# Fitting a minibinder to a Legionella DUF3617 protein

A surface that mixes oily and charged side chains poses two problems at once. A binder gains by covering nonpolar groups, but any charge it takes out of water needs a suitable partner. The site considered here, on a DUF3617 family protein from Legionella, presented such a mixture to an 85-residue minibinder. All structures and binding outcomes below were predicted by computation, and none was measured experimentally.

Target sequence: MLLNKSKLSVLSLACAISMFTVFPSSAAPELDPCDNITGKWVGVTNSYKCTWDATAEFQKYKSTIRMDYHLKPRSKCGDEMDIIYSGTCKRAYLKIETNVLGTIFGDSIFLRDADGTEVNLQKR

Starting binder sequence: NENEPSMDFSGDNPRATFPIYAEDEEEAQEVIRDILNDVIPILQSLGIKRARVRVNVKFQGEPEPVSKVYEILITDDEAVWYRIQ

Backbone model:
Amino acid sequence: MLLNKSKLSVLSLACAISMFTVFPSSAAPELDPCDNITGKWVGVTNSYKCTWDATAEFQKYKSTIRMDYHLKPRSKCGDEMDIIYSGTCKRAYLKIETNVLGTIFGDSIFLRDADGTEVNLQKR
Amino acid sequence: NENEPSMDFSGDNPRATFPIYAEDEEEAQEVIRDILNDVIPILQSLGIKRARVRVNVKFQGEPEPVSKVYEILITDDEAVWYRIQ
Repeated sequence: MLLNKSKLSVLSLACAISMFTVFPSSAAPELDPCDNITGKWVGVTNSYKCTWDATAEFQKYKSTIRMDYHLKPRSKCGDEMDIIYSGTCKRAYLKIETNVLGTIFGDSIFLRDADGTEVNLQKR
Repeated sequence: NENEPSMDFSGDNPRATFPIYAEDEEEAQEVIRDILNDVIPILQSLGIKRARVRVNVKFQGEPEPVSKVYEILITDDEAVWYRIQ
């Protein structure tokens, strides 16, 4: 869950392939977008009448991911939070916990939870 | 735009779009099955009986994605889907 309703009460209820730079003519496998997920990603999300600066740090082992998610409110509408999530990334498809779905596409991630909260993350 | 990821289950036209990557059709179908199975409980929790899910599959080595559209139908007894495009 990108923002947990129980956390709202707290207000918130917590390049290796470039060896031949000319142009590979064919056959070079494209990287699985999930291979790009590890690292730091930033974005902005809106929920609970608040705008949040979001930071996600991902770690990946096979298809399993850990997402260290930091939310900082831009106003006095909630409390700064740190949340650790787990999930999977398979062929660009992301599932975080039970009900956050999304996709990784290049240097962009889109996530949406069951409550309709969305975030677009860009890789830093 | 219909090629960007989105999920909008409000209003009269519940729909979502997922771009994915796959090496072949078998992998695409595995991921699509996971997506559809994960979307169904969300629709059930929202009381939605019908939704459309577009999956844009970027196949390895192909310049353009292939679009596949599924309709999900939910009754009291079961949830089913079938491809409509």

In the starting model, the binder's second strand made backbone hydrogen bonds to the target, its helix lay across target K90, Y93 and K95, and its N-terminal segment reached target F110 and R112. Each new design was made from the best one so far, the working design, and compared with it. Swaps always refer to binder residues.

## The first two strands and their surroundings

The first design carried F9I, at a loop position where phenylalanine only grazed target R112. The swap was predicted to diminish binding and was dropped. Isoleucine made the same marginal contact, so the contacts did not explain the loss.

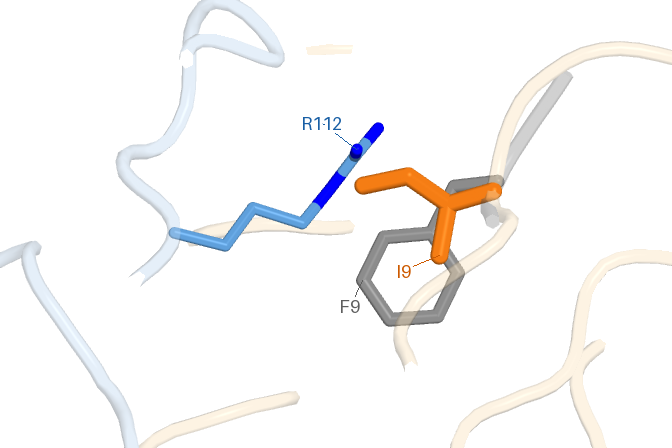
F9I beside target R112, with the old side chain in gray, the new one in orange and the target in blue. In every panel, a dashed line is a polar contact in that particular model; only those that persist from model to model count as bonds in the text.

P19G removed a second-strand proline that rested against target T103 and hydrogen-bonded to it through the backbone. The modelled interface improved, and this became the working design. Glycine kept the hydrogen bond while giving up the packing. Proline restricts backbone geometry and often fits strands poorly, so its removal may have let the strand settle more comfortably.

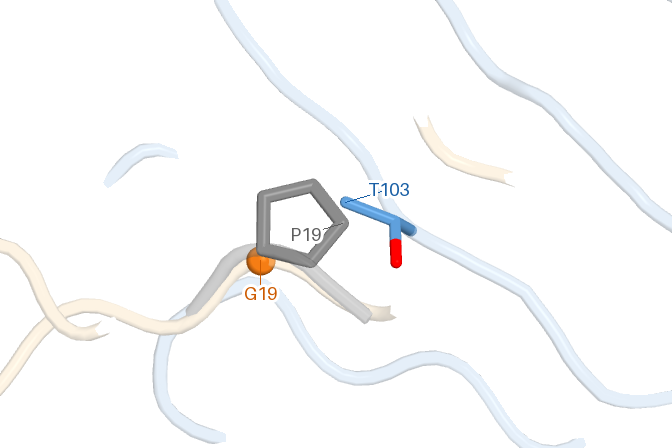
P19G next to target T103.

S6E/F18E/L46D introduced three acids. Binder F18 had packed against target Y93 and L101, while S6 and L46 had only brushed target F110 and A114, respectively. The combination was predicted to impair binding severely and was discarded. The binder could no longer be placed reliably. Putting a charge on a nonpolar patch at position 18 was a plausible cause, though the three effects could not be separated.

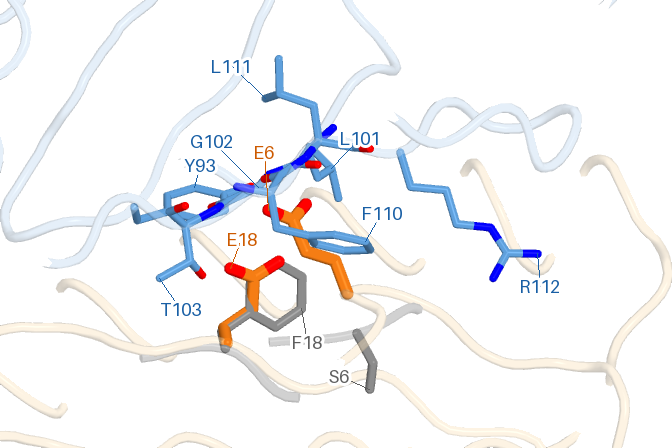
F18E and S6E laid onto the earlier pose, near target Y93, L101, F110 and R112.

M7F changed a first-strand methionine that touched target L101 and R112 and made a backbone hydrogen bond to the latter. It was predicted to be harmful, so methionine stayed. Phenylalanine retained both interactions with R112 but lost L101. Elsewhere, binder D38 stopped packing against target Y93, and binder Q60 met target P29. A rigid ring probably could not follow the path of the flexible methionine.

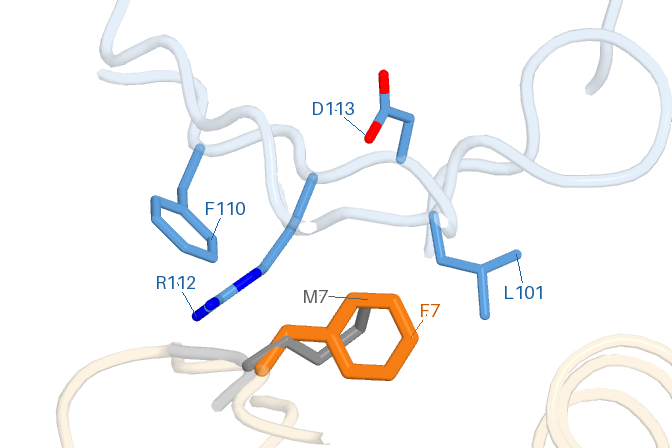
M7F among target L101, F110, R112 and D113.

G19P/R33E/Q60E restored proline beside target T103, reversed a helix charge with no steady target partner, and altered a loop glutamine that skimmed target P29 and E30. The modelled interface deteriorated, and the design was set aside. Proline regained its packing, binder E60 sat near the like charge of target E30, and binder Y21 lost its packing on that glutamate. Proline had already compared poorly with glycine, and repulsion may have added to the cost.

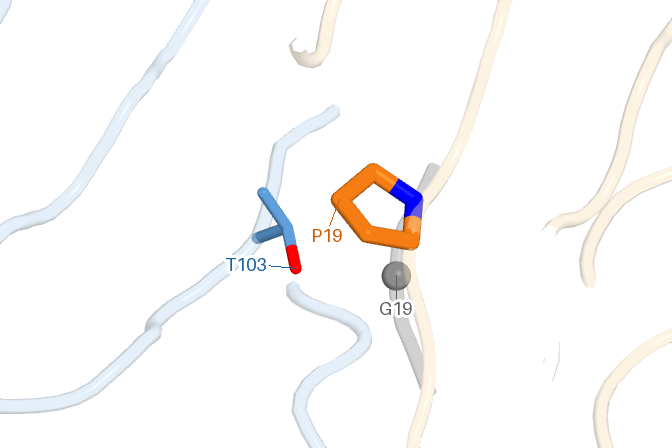
G19P next to target T103.

M7D put a short acid in place of the methionine spanning target L101 and R112. This was predicted to diminish binding sharply and was not kept. No dependable bound arrangement emerged. Although a nearby arginine might seem to invite an acid, aspartate probably lacked the reach and nonpolar surface to cover the leucine.

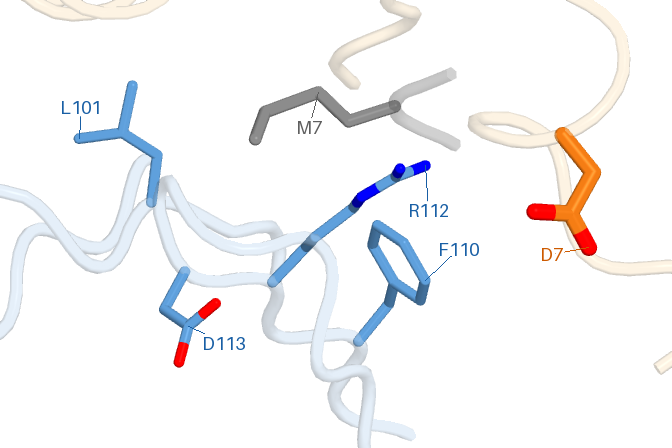
M7D laid onto the earlier pose, with target L101, F110, R112 and D113.

## The helix face and neighbouring strands

D34Y replaced a helix aspartate that formed a salt bridge with target K90. The swap was predicted to be very harmful, and aspartate was retained. Tyrosine leaned against the lysine without pairing its charge, while binder Y21 lost its hydrogen bond to the target E30 backbone and its packing on target R91. Packing here was apparently a poor substitute for an ion pair.

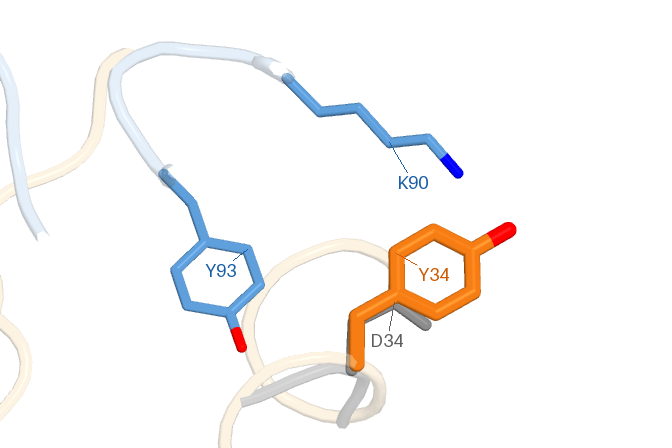
D34Y with target K90 and Y93.

In E2S/S6Y/T75S, only S6 had been within reach of the target, lightly touching its F110; the two loop residues had no lasting contacts. The design was predicted to impair binding and was dropped. The tyrosine merely grazed target R112, and neither new serine engaged the target, leaving no clear explanation in the contacts.

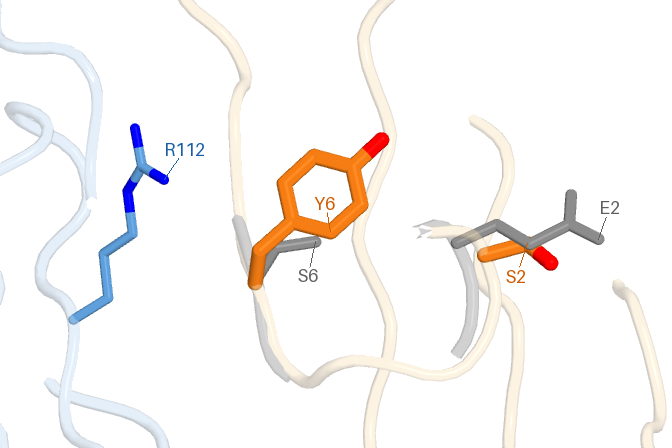
S6Y and E2S with target R112, the old binder laid onto the new pose.

F18I exchanged the second-strand ring lying against target Y93 and L101 for a smaller, branched side chain. The modelled interface deteriorated, so phenylalanine remained. Isoleucine reached Y93 alone. Binder P5 also lost target T103 and F105, and binder Y21 lost its hydrogen bond to the target E30 backbone. The position seemed to need size and shape as well as hydrophobicity.

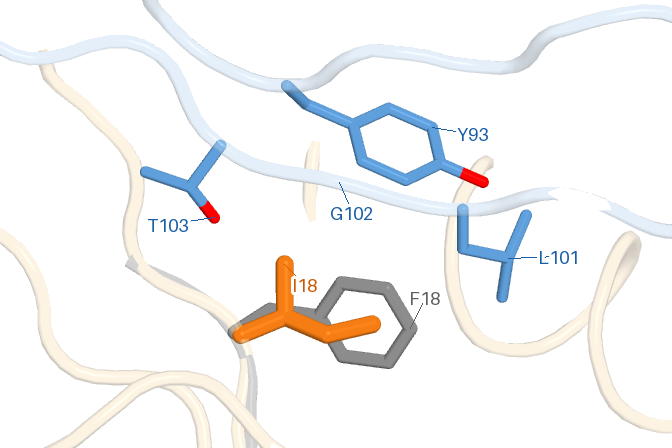
F18I near target Y93, L101, G102 and T103, the old binder laid onto the new pose.

## The N-terminal loop

N3F placed an aromatic ring where asparagine had made no steady target contact. It was predicted to boost binding and joined P19G in the working design. The ring packed against target F105. Binder E4 gained packing on target F110 and a salt bridge to target R112, while binder P5 traded target F105 for G102. Hydrogen bonds from binder M7 and Y21 were lost, but the new aromatic contact and rearranged loop apparently outweighed them.

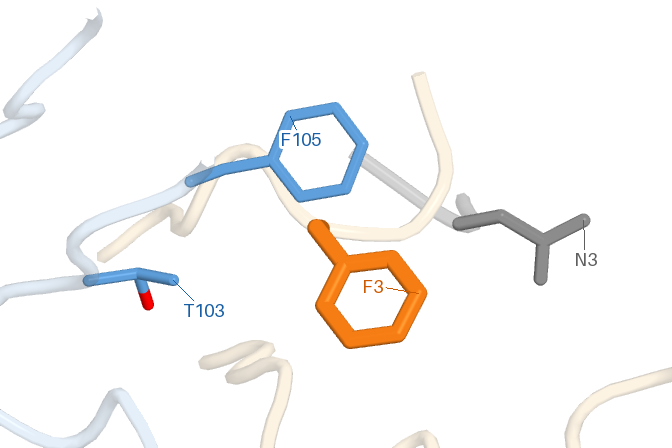
N3F near target T103 and F105, the old binder laid onto the new pose.

P5F altered a proline that contacted target G102, T103, F110 and R112, with a backbone hydrogen bond to R112. The swap was predicted to be harmless but offered no advantage, and it was not adopted. Phenylalanine extended the packing to target L101 and L111, yet the hydrogen bond disappeared, as did the contacts of binder E4 with target F110 and R112. Gains and losses may have cancelled.

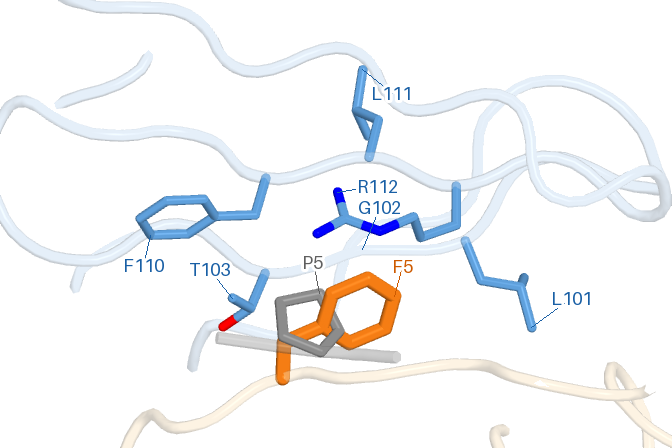
P5F among target L101, G102, T103, F110, L111 and R112.

## Around target R91 and Y93

M7Y/Y21S/I42T changed three packing residues. M7 had touched target L101, R112 and D113, and I42 had touched target N99 and L101. Y21 had contacted target P33, R91, A92 and F105, pairing backbones with R91. The design was predicted to diminish binding greatly and was discarded. The model found no convincing placement for it. Shrinking two side chains while enlarging another may have spoiled the fit, but no single swap could be blamed.

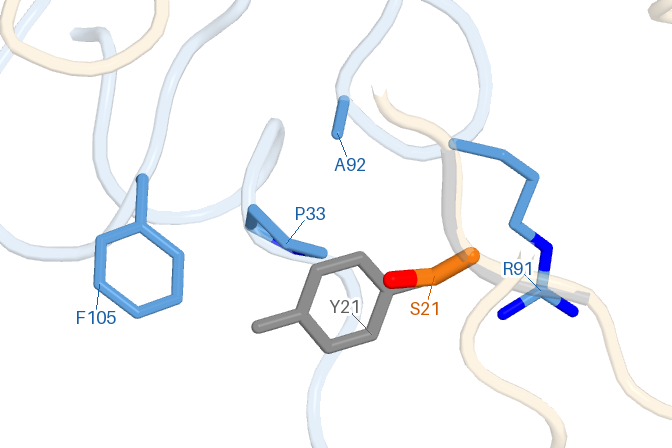
Y21S laid onto the earlier pose, with target P33, R91, A92 and F105.

E23Q neutralized a loop glutamate that lay against target R91 and formed a salt bridge with it. Predicted binding was essentially unchanged, and the working design kept glutamate. Glutamine hardly reached the arginine, while binder F3 gained contact with target T103. This bridge may have been dispensable because binder E27 also paired with R91.

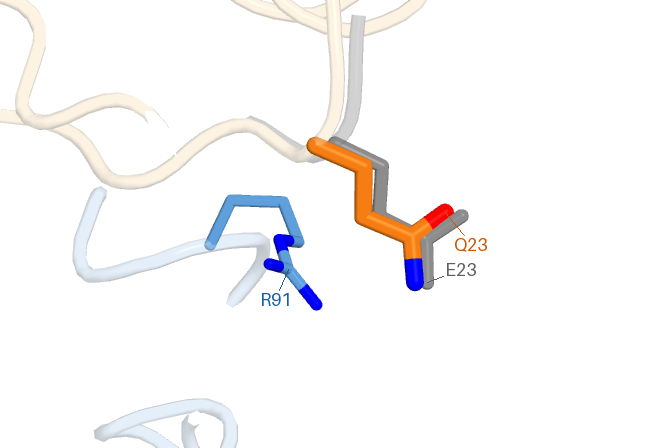
E23Q beside target R91.

D38E lengthened a helix acid that hydrogen-bonded to target Y93 and both packed and paired with target K95. It was predicted to impair binding severely and was rejected. No reliable complex was obtained. Since the charge was preserved, geometry was the likely problem: one extra methylene may have prevented the carboxylate from serving both partners.

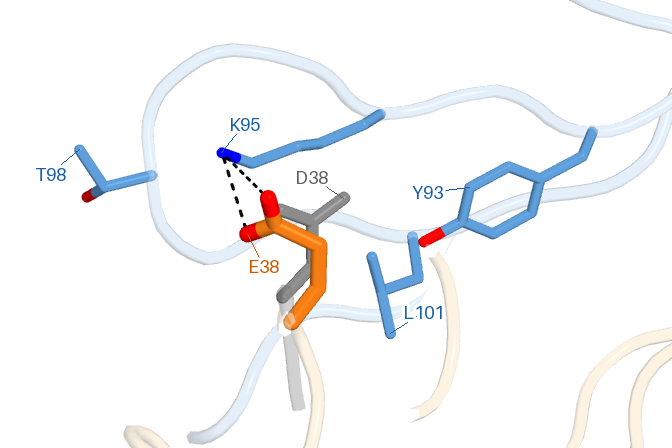
D38E with target Y93, K95, T98 and L101.

E4Y/I20V/I35T replaced the acid that touched target F110 and paired with target R112, a strand isoleucine that skimmed target R91, A92 and Y93, and a helix isoleucine resting on Y93. Together the swaps were predicted to be very harmful, and none was kept. The binder's position became uncertain. Losing a charge pair along with nonpolar bulk could account for this, though the individual contributions remained unknown.

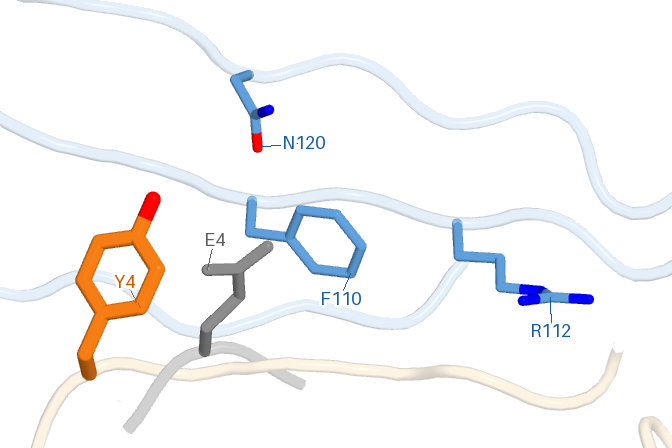
E4Y with target F110, R112 and N120.

## The helix ends and flanking loops

P5F/E27D/L46K revisited the proline lying against target G102, T103, F110 and R112. It also shortened a helix acid paired with target R91 and replaced a leucine that only brushed target A114. The combination was predicted to improve binding, and all three swaps entered the working design.

Binder F5 again added target L101 and L111 while binder E4 lost its contacts. D27 kept the packing and salt bridge with target R91, and K46 hydrogen-bonded to the target A114 backbone and paired with target D115. Binder Y21 gained contacts with target E30 and D32, and binder D38 packed against target Y93. Because P5F alone had made little difference, the benefit probably required one or both helix swaps.

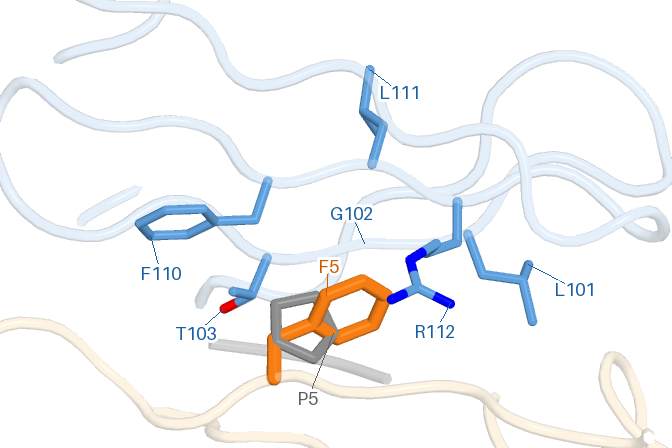
P5F surrounded by target L101, G102, T103, F110, L111 and R112.

F5L/D34F/K46Y changed that broadly packed ring, the acid paired with target K90, and the lysine engaging target A114 and D115. The modelled interface deteriorated markedly, and the design was dropped. Leucine touched only target G102 and F110. Phenylalanine rested on target K90, and tyrosine packed on target A114 and hydrogen-bonded to the backbone there and at D115, but both salt bridges were gone. Binder Y21 and V31 lost contacts too. Reduced packing and lost charge pairs probably shared the blame.

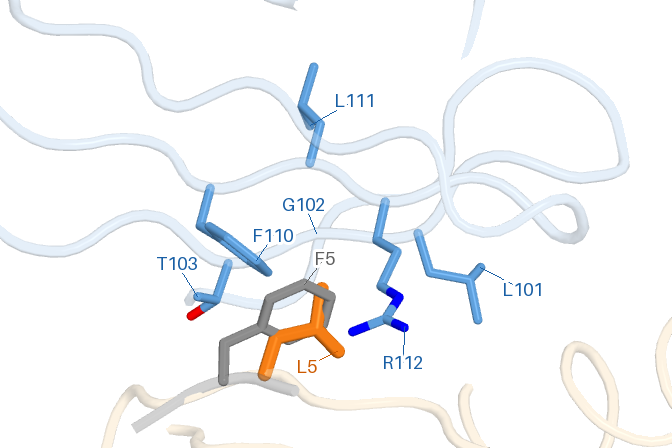
F5L among target L101, G102, T103, F110, L111 and R112.

D27E restored the longer acid where aspartate packed and paired with target R91. This was predicted to diminish binding, so aspartate stayed. Glutamate made the same kinds of contact, which left the difference unexplained, although a shorter side chain may lose less freedom on binding. The reversal did isolate position 27, indicating that aspartate contributed in this background.

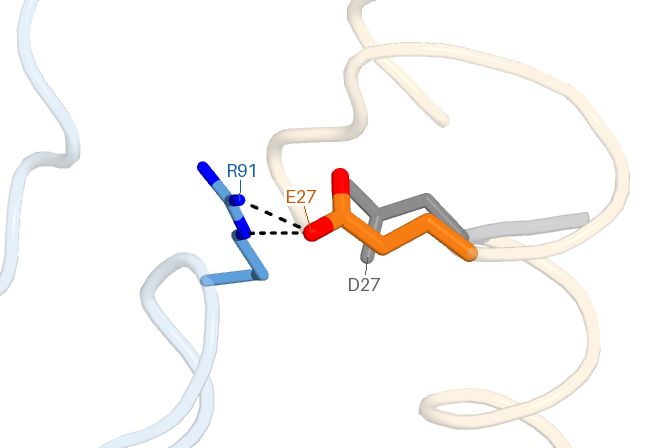
D27E beside target R91.

Y21Q/E23W/I35V altered the tyrosine contacting target E30, D32, P33 and R91, the loop acid paired with R91, and the isoleucine on target Y93. The design was predicted to impair binding greatly and was not retained. Glutamine kept only the packing on P33 and the backbone pairing with R91. Tryptophan lay against target P29 and R91 without a salt bridge, valine still reached Y93, and binder Q60 gained contacts with target E30. Losing the tyrosine's broad coverage was a plausible cause, but it was not tested alone.

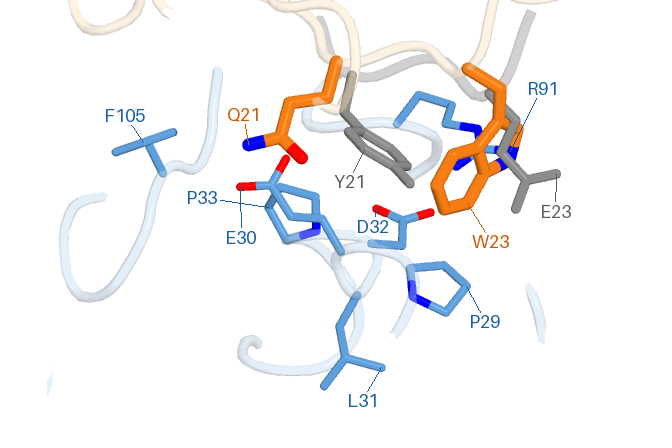
Y21Q and E23W near target P29, E30, D32, P33 and R91.

## The interface as a whole

The best design overall carried N3F/P5F/P19G/E27D/L46K. It was predicted to bind far better than the starting design, and its interface was modelled with confidence.

Final binder sequence: NEFEFSMDFSGDNPRATFGIYAEDEEDAQEVIRDILNDVIPILQSKGIKRARVRVNVKFQGEPEPVSKVYEILITDDEAVWYRIQ

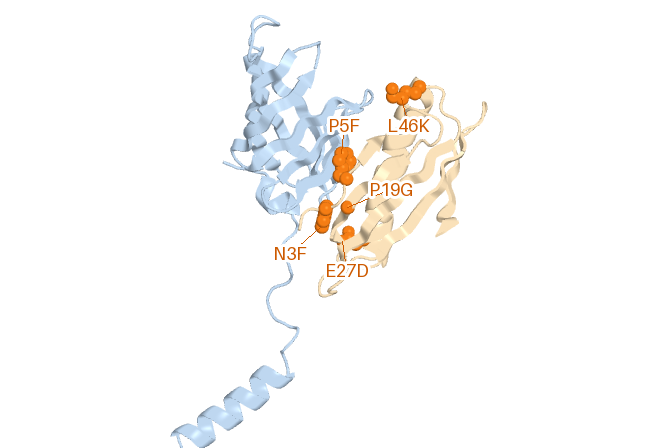
The final complex, with the target in pale blue, the binder in pale orange and the side chains that differ from the start as orange spheres.

The predictions favored well-fitted nonpolar cover for the target's strands. Binder F3 met target F105, a flexible M7 spanned target L101 and R112, and an aromatic F18 bridged target Y93 and L101. Position 5 accepted proline or phenylalanine, while position 19 preferred glycine to proline. Binder Y21, I35 and I42 supplied further packing, though they were changed only in combinations.

Around that packing, the predictions favored complementary charges of suitable length: binder aspartates at 27, 34 and 38 facing target R91, K90 and K95, respectively. Lysine at 46 suited target D115, although its benefit was never isolated, and the charge at binder position 23 appeared optional. The changes to avoid were acids against the target's L101 patch or near its E30, an aromatic ring in place of binder M7 or D34, a smaller side chain at 18, and glutamate at 27 or especially 38.